# Improving a Minibinder Against a Dyella Phosphotransferase, One Variant at a Time

The target is a phosphotransferase from Dyella, possibly one domain of a longer protein. The structures and binding changes described here are a computer model's predictions; none was measured in an experiment.

Target sequence: MLALPQQIEAKQLYALIPHQGPMMLLDRVEAWDGAKIVCSATSHLDEHNPLKVNGRLSYIHVIEYGAQAAAIHLAINAVDTKTPMVGHKKLAPVATAYLAVTRNFSFEEGYLDAHPDTRLMLTSEVVLVGPRIYQYRVNGTINGKTVAEGTISLVTDDIED

The binder is an 82-residue minibinder, which starts as follows.

Starting design: QEIKQWFNIDYGPLYALVTMKDEDGKKTSALVIFRLEDFSKEEQKEFAEELKEFLESREFKSEDEAIEAMINFYREFRKRLR

Co-folded model of the target and the binder:
């Protein structure tokens, strides 16, 4: 019985989530299990990163990187039926978040683009799995130091009143 | 209360951050990320401008109040366009 490899080029998994072109921010999956995923990226060094405002890439955008890592974690679990998602049963594989809501978010003032020759590390860990909502704890680090972290809720397109 | 938005109309989601003081006077923040890819470019621009005006016209005393207001704004905006 073969499990999926622990290290996966992220572009192979972007076919399963809606992000395209320059919004494919992550380079690879470094490690994962049923509870969490670790990804890495160098796109914070890309001059044309689509999240830049006035040429700068604020630490707040770690949340989008972490949300993509969470989406990839969901996609891996939809493909690999041998690694069940922590908590509830797996949901339909094509569900995508249309809205991300954060709680307890903290970040240092600063910019990701100010760290040349670095790799941005994203850890997204499952907090809750429900029928129309997924919660992850997201942490972004550069050189082992957290630059932003928080909890995100990924809400699907049938947002209740 | 302070409002910050980050939006790249060509490729990015819209980030809306509201920083406020809660009922106890403590500083707190609410962040919502709106994915607008299924809107037209004109709709995306209109959404960003209207959201900023909406948030600037209101005072929030908790994260939950601010988040609920932004989600409700999104739902109401979407109804008008679709």
């Amino acid at each position: 019985m073969l499990a999926l490899p622990q290290q996966i080029e992220a572009k192979q998994l972007y076919a399963l989530i809606p992000h395209q072109g320059p919004m494919m921010l992550l380079d690879r999956v470094e490690a994962w299990d049923g509870a969490k995923i670790v990804c890495s990226a160098t796109s914070h060094l890309d001059e044309h990163n689509p999240l830049k405002v006035n040429g700068r890439l604020s630490y707040i955008h770690v949340i989008e990187y972490g949300a993509q890592a969470a989406a990839i974690h969901l996609a891996i679990n939809a493909v690999d039926t041998k690694t069940p998602m922590v908590g509830h049963k797996k949901l339909a594989p094509v569900a995508t978040a249309y809205l991300a809501v954060t709680r307890n978010f903290s970040f240092e003032e600063g910019y990701l683009d100010a760290h040349p020759d670095t790799r941005l590390m994203l850890t997204s860990e499952v907090v809750l799995v429900g029928p129309r909502i997924y919660q992850y704890r997201v942490n972004g680090t550069i050189n082992g130091k957290t630059v932003a972290e928080g909890t995100i809720s990924l809400v699907t397109d049938d947002i209740e009143d | 209360q302070e409002i910050k938005q980050w939006f790249n109309i060509d490729y990015g989601p819209l980030y809306a951050l509201v920083t406020m003081k809660d009922e106890d006077g403590k500083k707190t923040s609410a962040l919502v990320i709106f994915r607008l890819e299924d809107f037209s470019k004109e709709e995306q621009k209109e959404f960003a401008e209207e959201l900023k005006e909406f948030l600037e016209s209101r005072e929030f005393k908790s994260e939950d109040e601010a988040i609920e207001a932004m989600i409700n704004f999104y739902r109401e905006f979407r109804k008008r366009l679709r």

Strand 3 of the binder lies along a target strand, with L31, I33 and R35 pairing backbone to backbone with the target's T102, A100 and Y98. The side chain of L31 also rests on I60 and I63 of a target helix. W6 and Y15 cover H61 on that helix, while Y11 sits on the loop residues P22 and P50. From the binder's helix 2, D64 forms a salt bridge with the target's R103, I67 and I71 lean on V101 and L99, and Y74 reaches I159. Each variant below is built on the running best, which at first is this design.

## Helix 2 and the loop before strand 2

Versus the running best, the Y74R variant is probably an equally good binder, so the starting design stays in place. Y74 rests on the target's I159; R74 instead forms a salt bridge with D157. The binder also shifts, and R35 and R78 gain salt bridges with the target's E64 and D157. The new charge pairs may simply offset the lost aromatic contact.

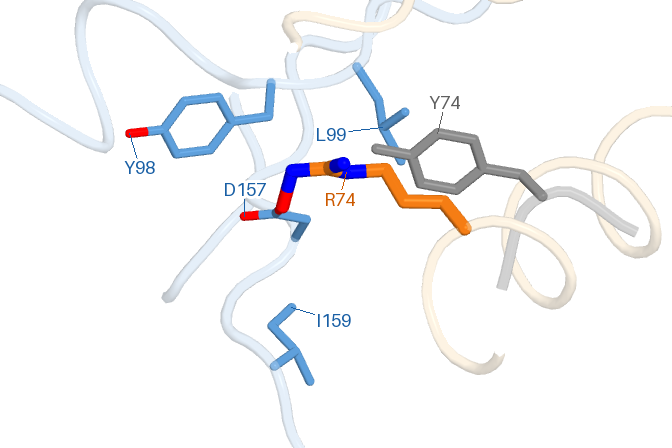
Y74R in close-up, with the old side chain in gray, the new one in orange and the target's Y98, L99, D157 and I159 in blue. Each close-up shows one of several predicted models, with close polar atoms joined by dashes; some don't hold up in repeat predictions, and the text doesn't count them.

Y15G, E63M, D64E appears detrimental to predicted binding, and the running best is unchanged. Y15 covers the target's H61 and E64, E63 grazes R103 and N104, and D64 holds the salt bridge with R103. The model finds no dependable placement for this variant, so its contacts can't be compared. Glycine has no side chain with which to cover H61, which may contribute, but the three changes come together.

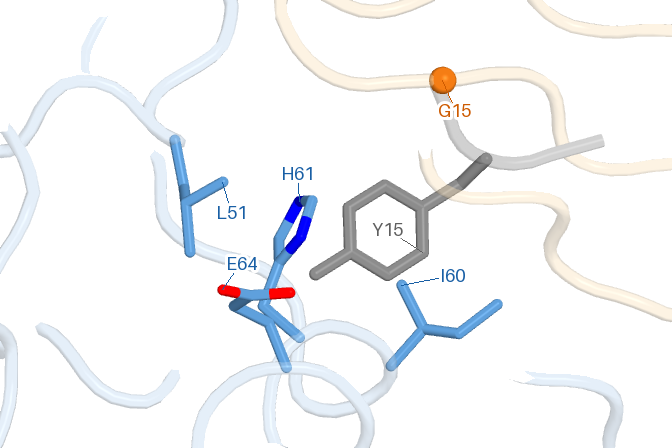
Y15G in close-up, with the target's L51, I60, H61 and E64.

Y11W vs. the running best, in predicted binding: a tie, and the starting design is kept. Y11 lies against the target's P22 and P50, whereas W11 holds no lasting contact. The binder moves: L14 and E37 now reach M23, I71 reaches V155, and W6 leaves V53. These gains probably make up for the losses.

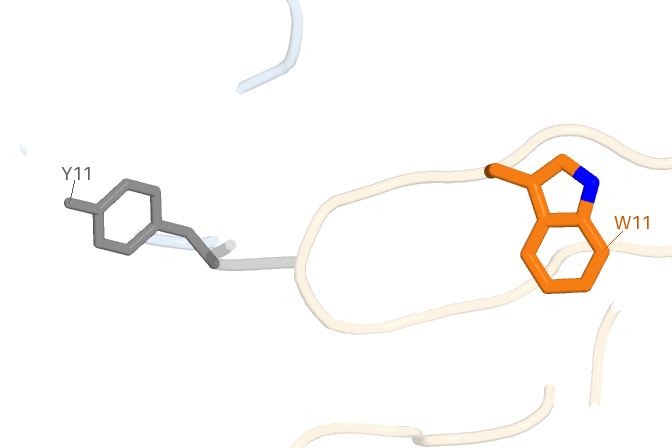
Y11W in close-up, with the old binder laid onto the new pose.

With I71V, the predicted affinity of the binder for the target stays where it was, and the starting design remains the running best. I71 touches the target's L99; the smaller V71 keeps no lasting contact. Elsewhere, Y15 gains a hydrogen bond to H61 and R35 a salt bridge with E64, polar contacts that may balance the lost greasy one.

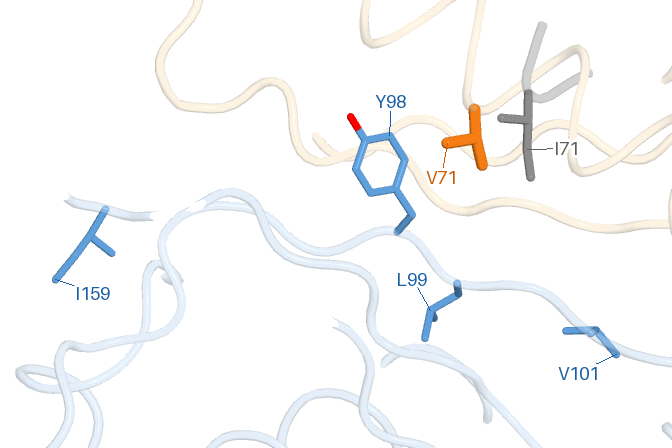
I71V in close-up, with the target's Y98, L99, V101 and I159.

## Aromatic side chains around the edges

In this binder, W6Y, S29H, Y74W boosts predicted binding, and the variant becomes the running best. Y6 loses W6's hold on the target's V53, I60 and H61, at least in this model. H29, where serine touched nothing, now lies against F107, and W74 trades I159 for Y98 and L99. R35 pairs with E64, and E63 settles on R103. The new aromatic contacts plausibly help, though the changes can't be credited separately.

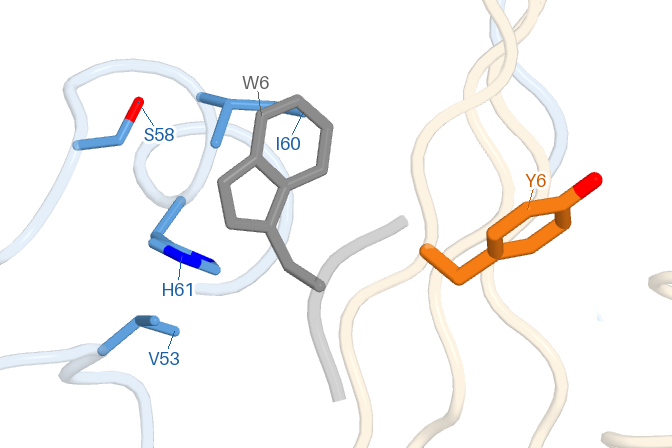
W6Y in close-up, with the target's V53, S58, I60 and H61.

Versus the running best, the I9L, A30G, E63D variant is probably the weaker binder, and it is dropped. I9 has no lasting contact and A30 only brushes T102, but E63 lies on the target's R103 and its side chain hydrogen-bonds to the backbone of N104. The variant's placement is too uncertain to read. Aspartate keeps the negative charge but is shorter, so it may not reach both partners.

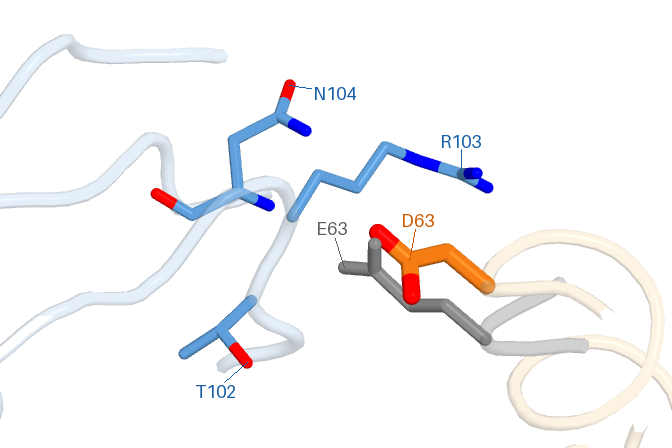
E63D in close-up, with the variant laid onto the earlier design's pose and the target's T102, R103 and N104.

V32L, W74L, K79S appears strongly detrimental to predicted binding, so the running best stands. V32 sits on the target's V101 and W74 on Y98 and L99, while K79 touches nothing lasting. No reliable pose emerges, and the contacts can't show which change matters. Leucine at 74 does give up an aromatic ring beside Y98, one possible cost.

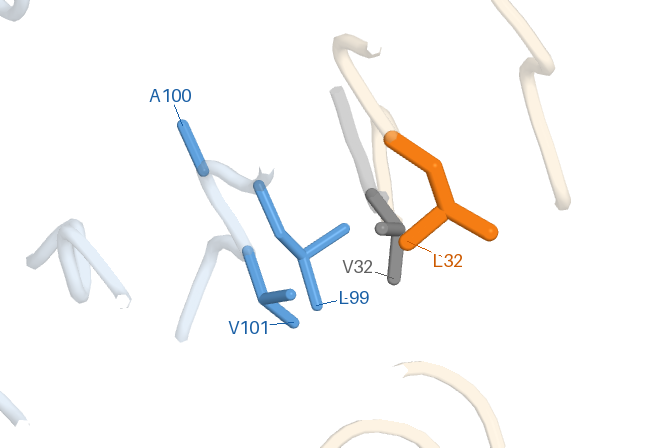
V32L in close-up, with the target's L99, A100 and V101.

Y15F vs. the running best, in predicted binding: advantage to the variant, which takes over as the running best. Y15 only grazes the target's L51, H61 and E64 in the previous model; F15 lies firmly on all three and on I60. L17 gains F105, while Y11 loses M23 and R78 loses Y98. With a single change, the gain belongs to Y15F, probably because phenylalanine lacks tyrosine's polar hydroxyl and suits greasy L51 and I60 better.

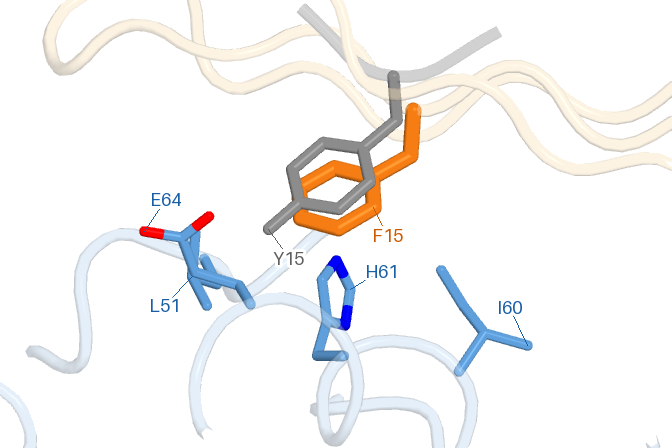
Y15F in close-up, with the target's L51, I60, H61 and E64.

## The core of the strands

With L31A, E63L, R78P, the predicted affinity of the binder for the target falls steeply, and the variant is set aside. L31 packs against the target's I63, T102 and F105 and pairs with T102 through its backbone; A31 merely grazes I63, A100 and V101. L63 loses the hydrogen bond to N104, and P78 loses a salt bridge with D158. Alanine is probably too small to fill leucine's place, but all three sites lose contacts.

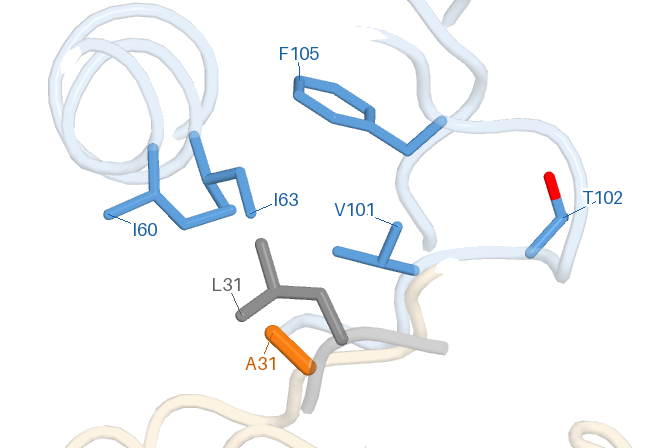
L31A in close-up, with the target's I60, I63, V101, T102 and F105.

In this binder, P13F, L17F, V32N sharply reduces predicted binding, and the running best is retained. P13 touches the target's M23, L17 lies between F105 and F107, and V32 sits on V101. The model can't place the variant with confidence, so no contact explains the drop. Polar asparagine is a poor match for greasy V101, which may be part of it.

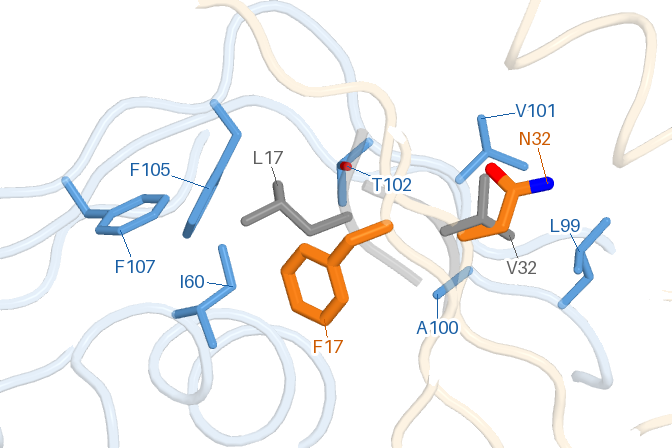
V32N and L17F in close-up, with the target's I60, L99, A100, V101, T102, F105 and F107.

Versus the running best, the L31E variant is probably a far weaker binder, and it goes no further. E31 loses the backbone pairing with T102 and only skims the residues L31 gripped. F15 moves from L51 toward I63, and L17 loses both F105 and F107. This change stands alone, so the loss is its own: a negative charge is likely costly among I60, I63 and F105.

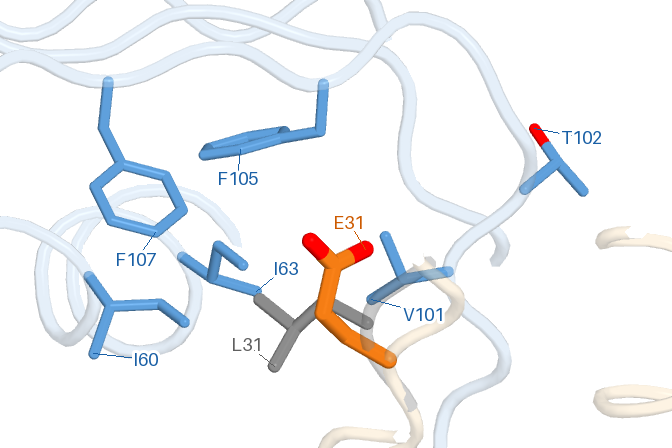
L31E in close-up, with the target's I60, I63, V101, T102, F105 and F107.

D38K, M70R, W74F appears strongly detrimental to predicted binding, leaving the running best as it was. D38 grazes the target's Y98, M70 has no lasting contact, and W74 rests on Y98 and L99. The pose is again unreliable, and the contacts don't explain the size of the fall. Phenylalanine is smaller than tryptophan and may cover less of Y98 and L99.

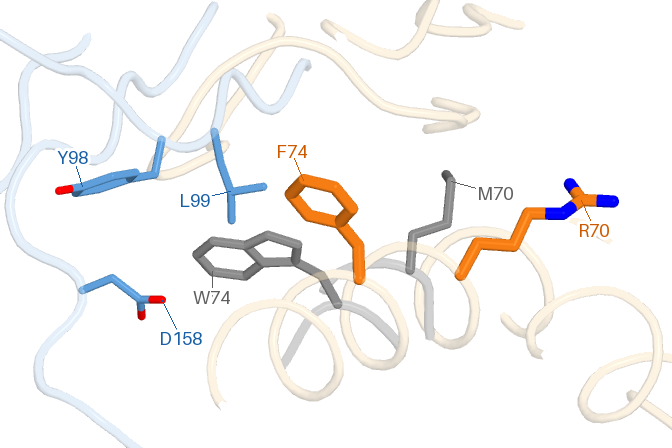
W74F and M70R in close-up, with the variant laid onto the earlier design's pose and the target's Y98, L99 and D158.

## Strand 2 and the polar rim

P13I, F39M, S62T vs. the running best, in predicted binding: advantage to the variant, now the running best. P13 touches the target's M23; I13 turns to L51, and Y11 picks up M23. Positions 39 and 62 make no lasting contact before or after. Greasy isoleucine suits L51, a likely source of the gain, though the other two changes aren't ruled out.

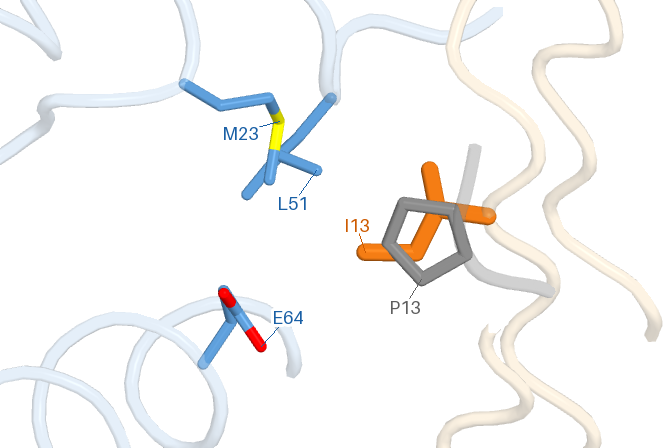
P13I in close-up, with the target's M23, L51 and E64.

With D38K, F54Y, I67N, the predicted affinity of the binder for the target rises, and this variant becomes the running best. K38 hydrogen-bonds to and lies on the target's Y98, where D38 only brushed A97. N67 stays on V101, as I67 did, and its side chain adds a hydrogen bond to the backbone of T102. Position 54 touches nothing lasting. The added polar contacts probably help, but their shares are unknown.

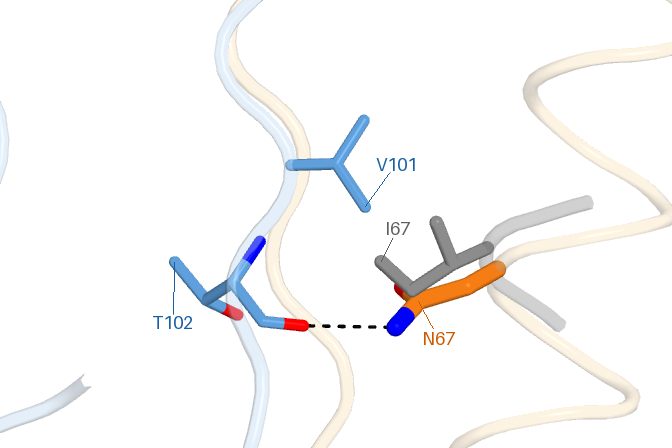
I67N in close-up, with the target's V101 and T102.

In this binder, Y6H, I13Q, V32L greatly reduces predicted binding, so the variant is not carried forward. Y6 now packs on the target's V53, I60 and H61; H6 keeps only V53. Q13 swaps contact with L51 and E64 for a hydrogen bond to E64, while L32 still covers L99 and V101. F15 and L31 both lose I60, and R35 loses its salt bridge with E64. More polar side chains at 6 and 13 probably cover this greasy patch less well.

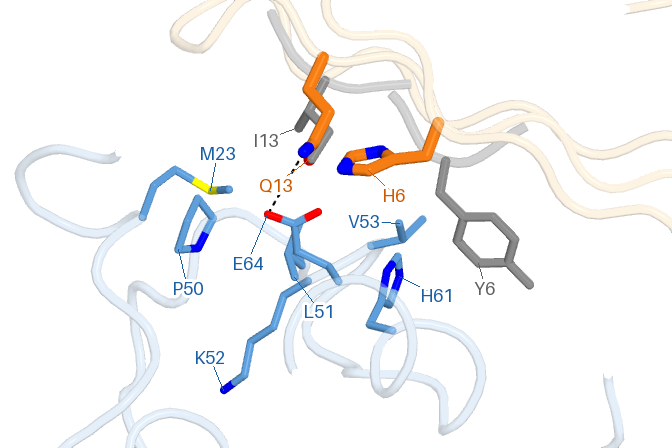
Y6H and I13Q in close-up, with the target's M23, P50, L51, K52, V53, H61 and E64.

## Strand 3 against the target helix

Versus the running best, the Y11L, L31Y, R35Y variant is probably a far weaker binder, and it is rejected. L11 loses the target's P22, and Y31 keeps its backbone pairing but loses F105. Y35 replaces a salt bridge with E64 by a hydrogen bond. The binder shifts, taking Y6 off I60 and H61 and I13 off L51, while I71 and W74 find new contacts. Losing the positive charge opposite E64 may hurt, but the changes can't be separated.

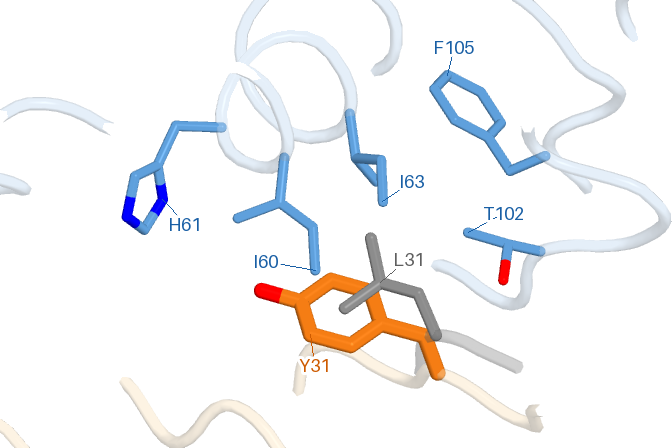
L31Y in close-up, with the target's I60, H61, I63, T102 and F105.

I13F, L31V, R82Q appears detrimental to predicted binding, and the running best holds. F13 gains the target's M23 and P50 but leaves E64. V31 keeps the backbone pairing with T102 and its hold on I60 and I63, but loses F105. R35 loses its salt bridge with E64, and position 82 touches nothing lasting. Valine is smaller than leucine, which may be why F105 is left uncovered.

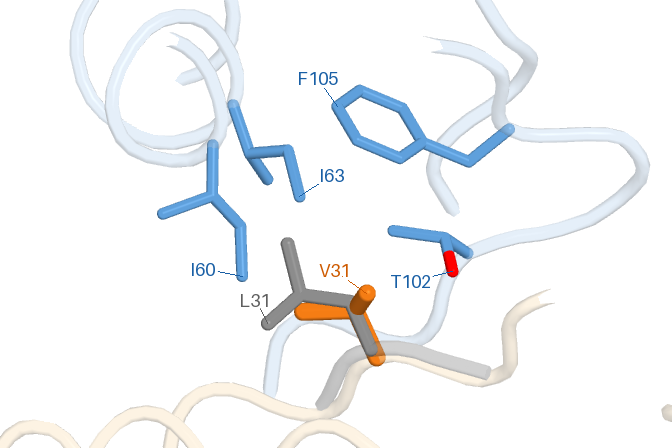
L31V in close-up, with the target's I60, I63, T102 and F105.

The best design overall is therefore the variant that brought in D38K, F54Y and I67N, on top of the earlier gains. It is predicted to bind far better than the starting design.

Final design: QEIKQYFNIDYGILFALVTMKDEDGKKTHALVIFRLEKMSKEEQKEFAEELKEYLESREFKTEDEANEAMINFWREFRKRLR

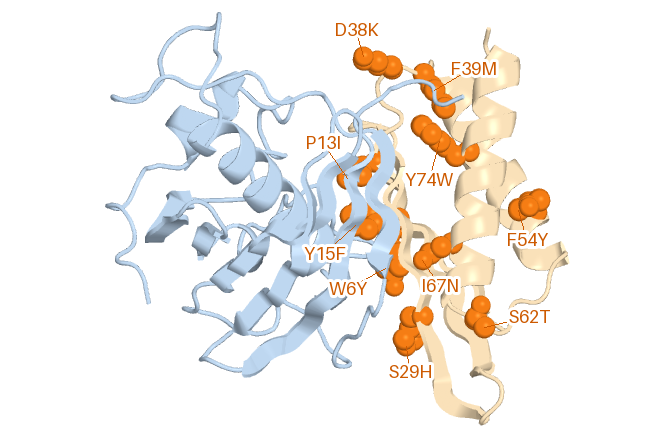
The whole final complex, with the target in pale blue, the binder in pale orange and the side chains that differ from the start as orange spheres.

## What this target wants from a binder

The predictions favor a greasy center with charged and polar contacts around it. Position 31 calls for leucine, against the target's I60, I63 and F105. Glutamate there is costly by itself, and alanine, tyrosine and valine appear only in weaker variants, always alongside other changes. Position 15 favors phenylalanine, the other preference shown by a single change.

Other lessons are less certain. Isoleucine at 13, tyrosine at 6 and tryptophan at 74 all arrive in improved sets, and their later replacements all fall in weaker ones. Valine at 32 is best left alone: leucine and asparagine occur only in much weaker sets, even though leucine keeps the same contacts in one of them.

Around the rim, the target's R103 favors acids at 63 and 64, and its E64 favors arginine at 35. Asparagine at 67 and lysine at 38 add hydrogen bonds in an improved set, though lysine also appears in a much weaker one. Positions 11 and 71 look more forgiving, since Y11W and I71V each leave predicted binding level in the starting design. Above all, avoid placing charge in the greasy center or trimming the side chains that fill it.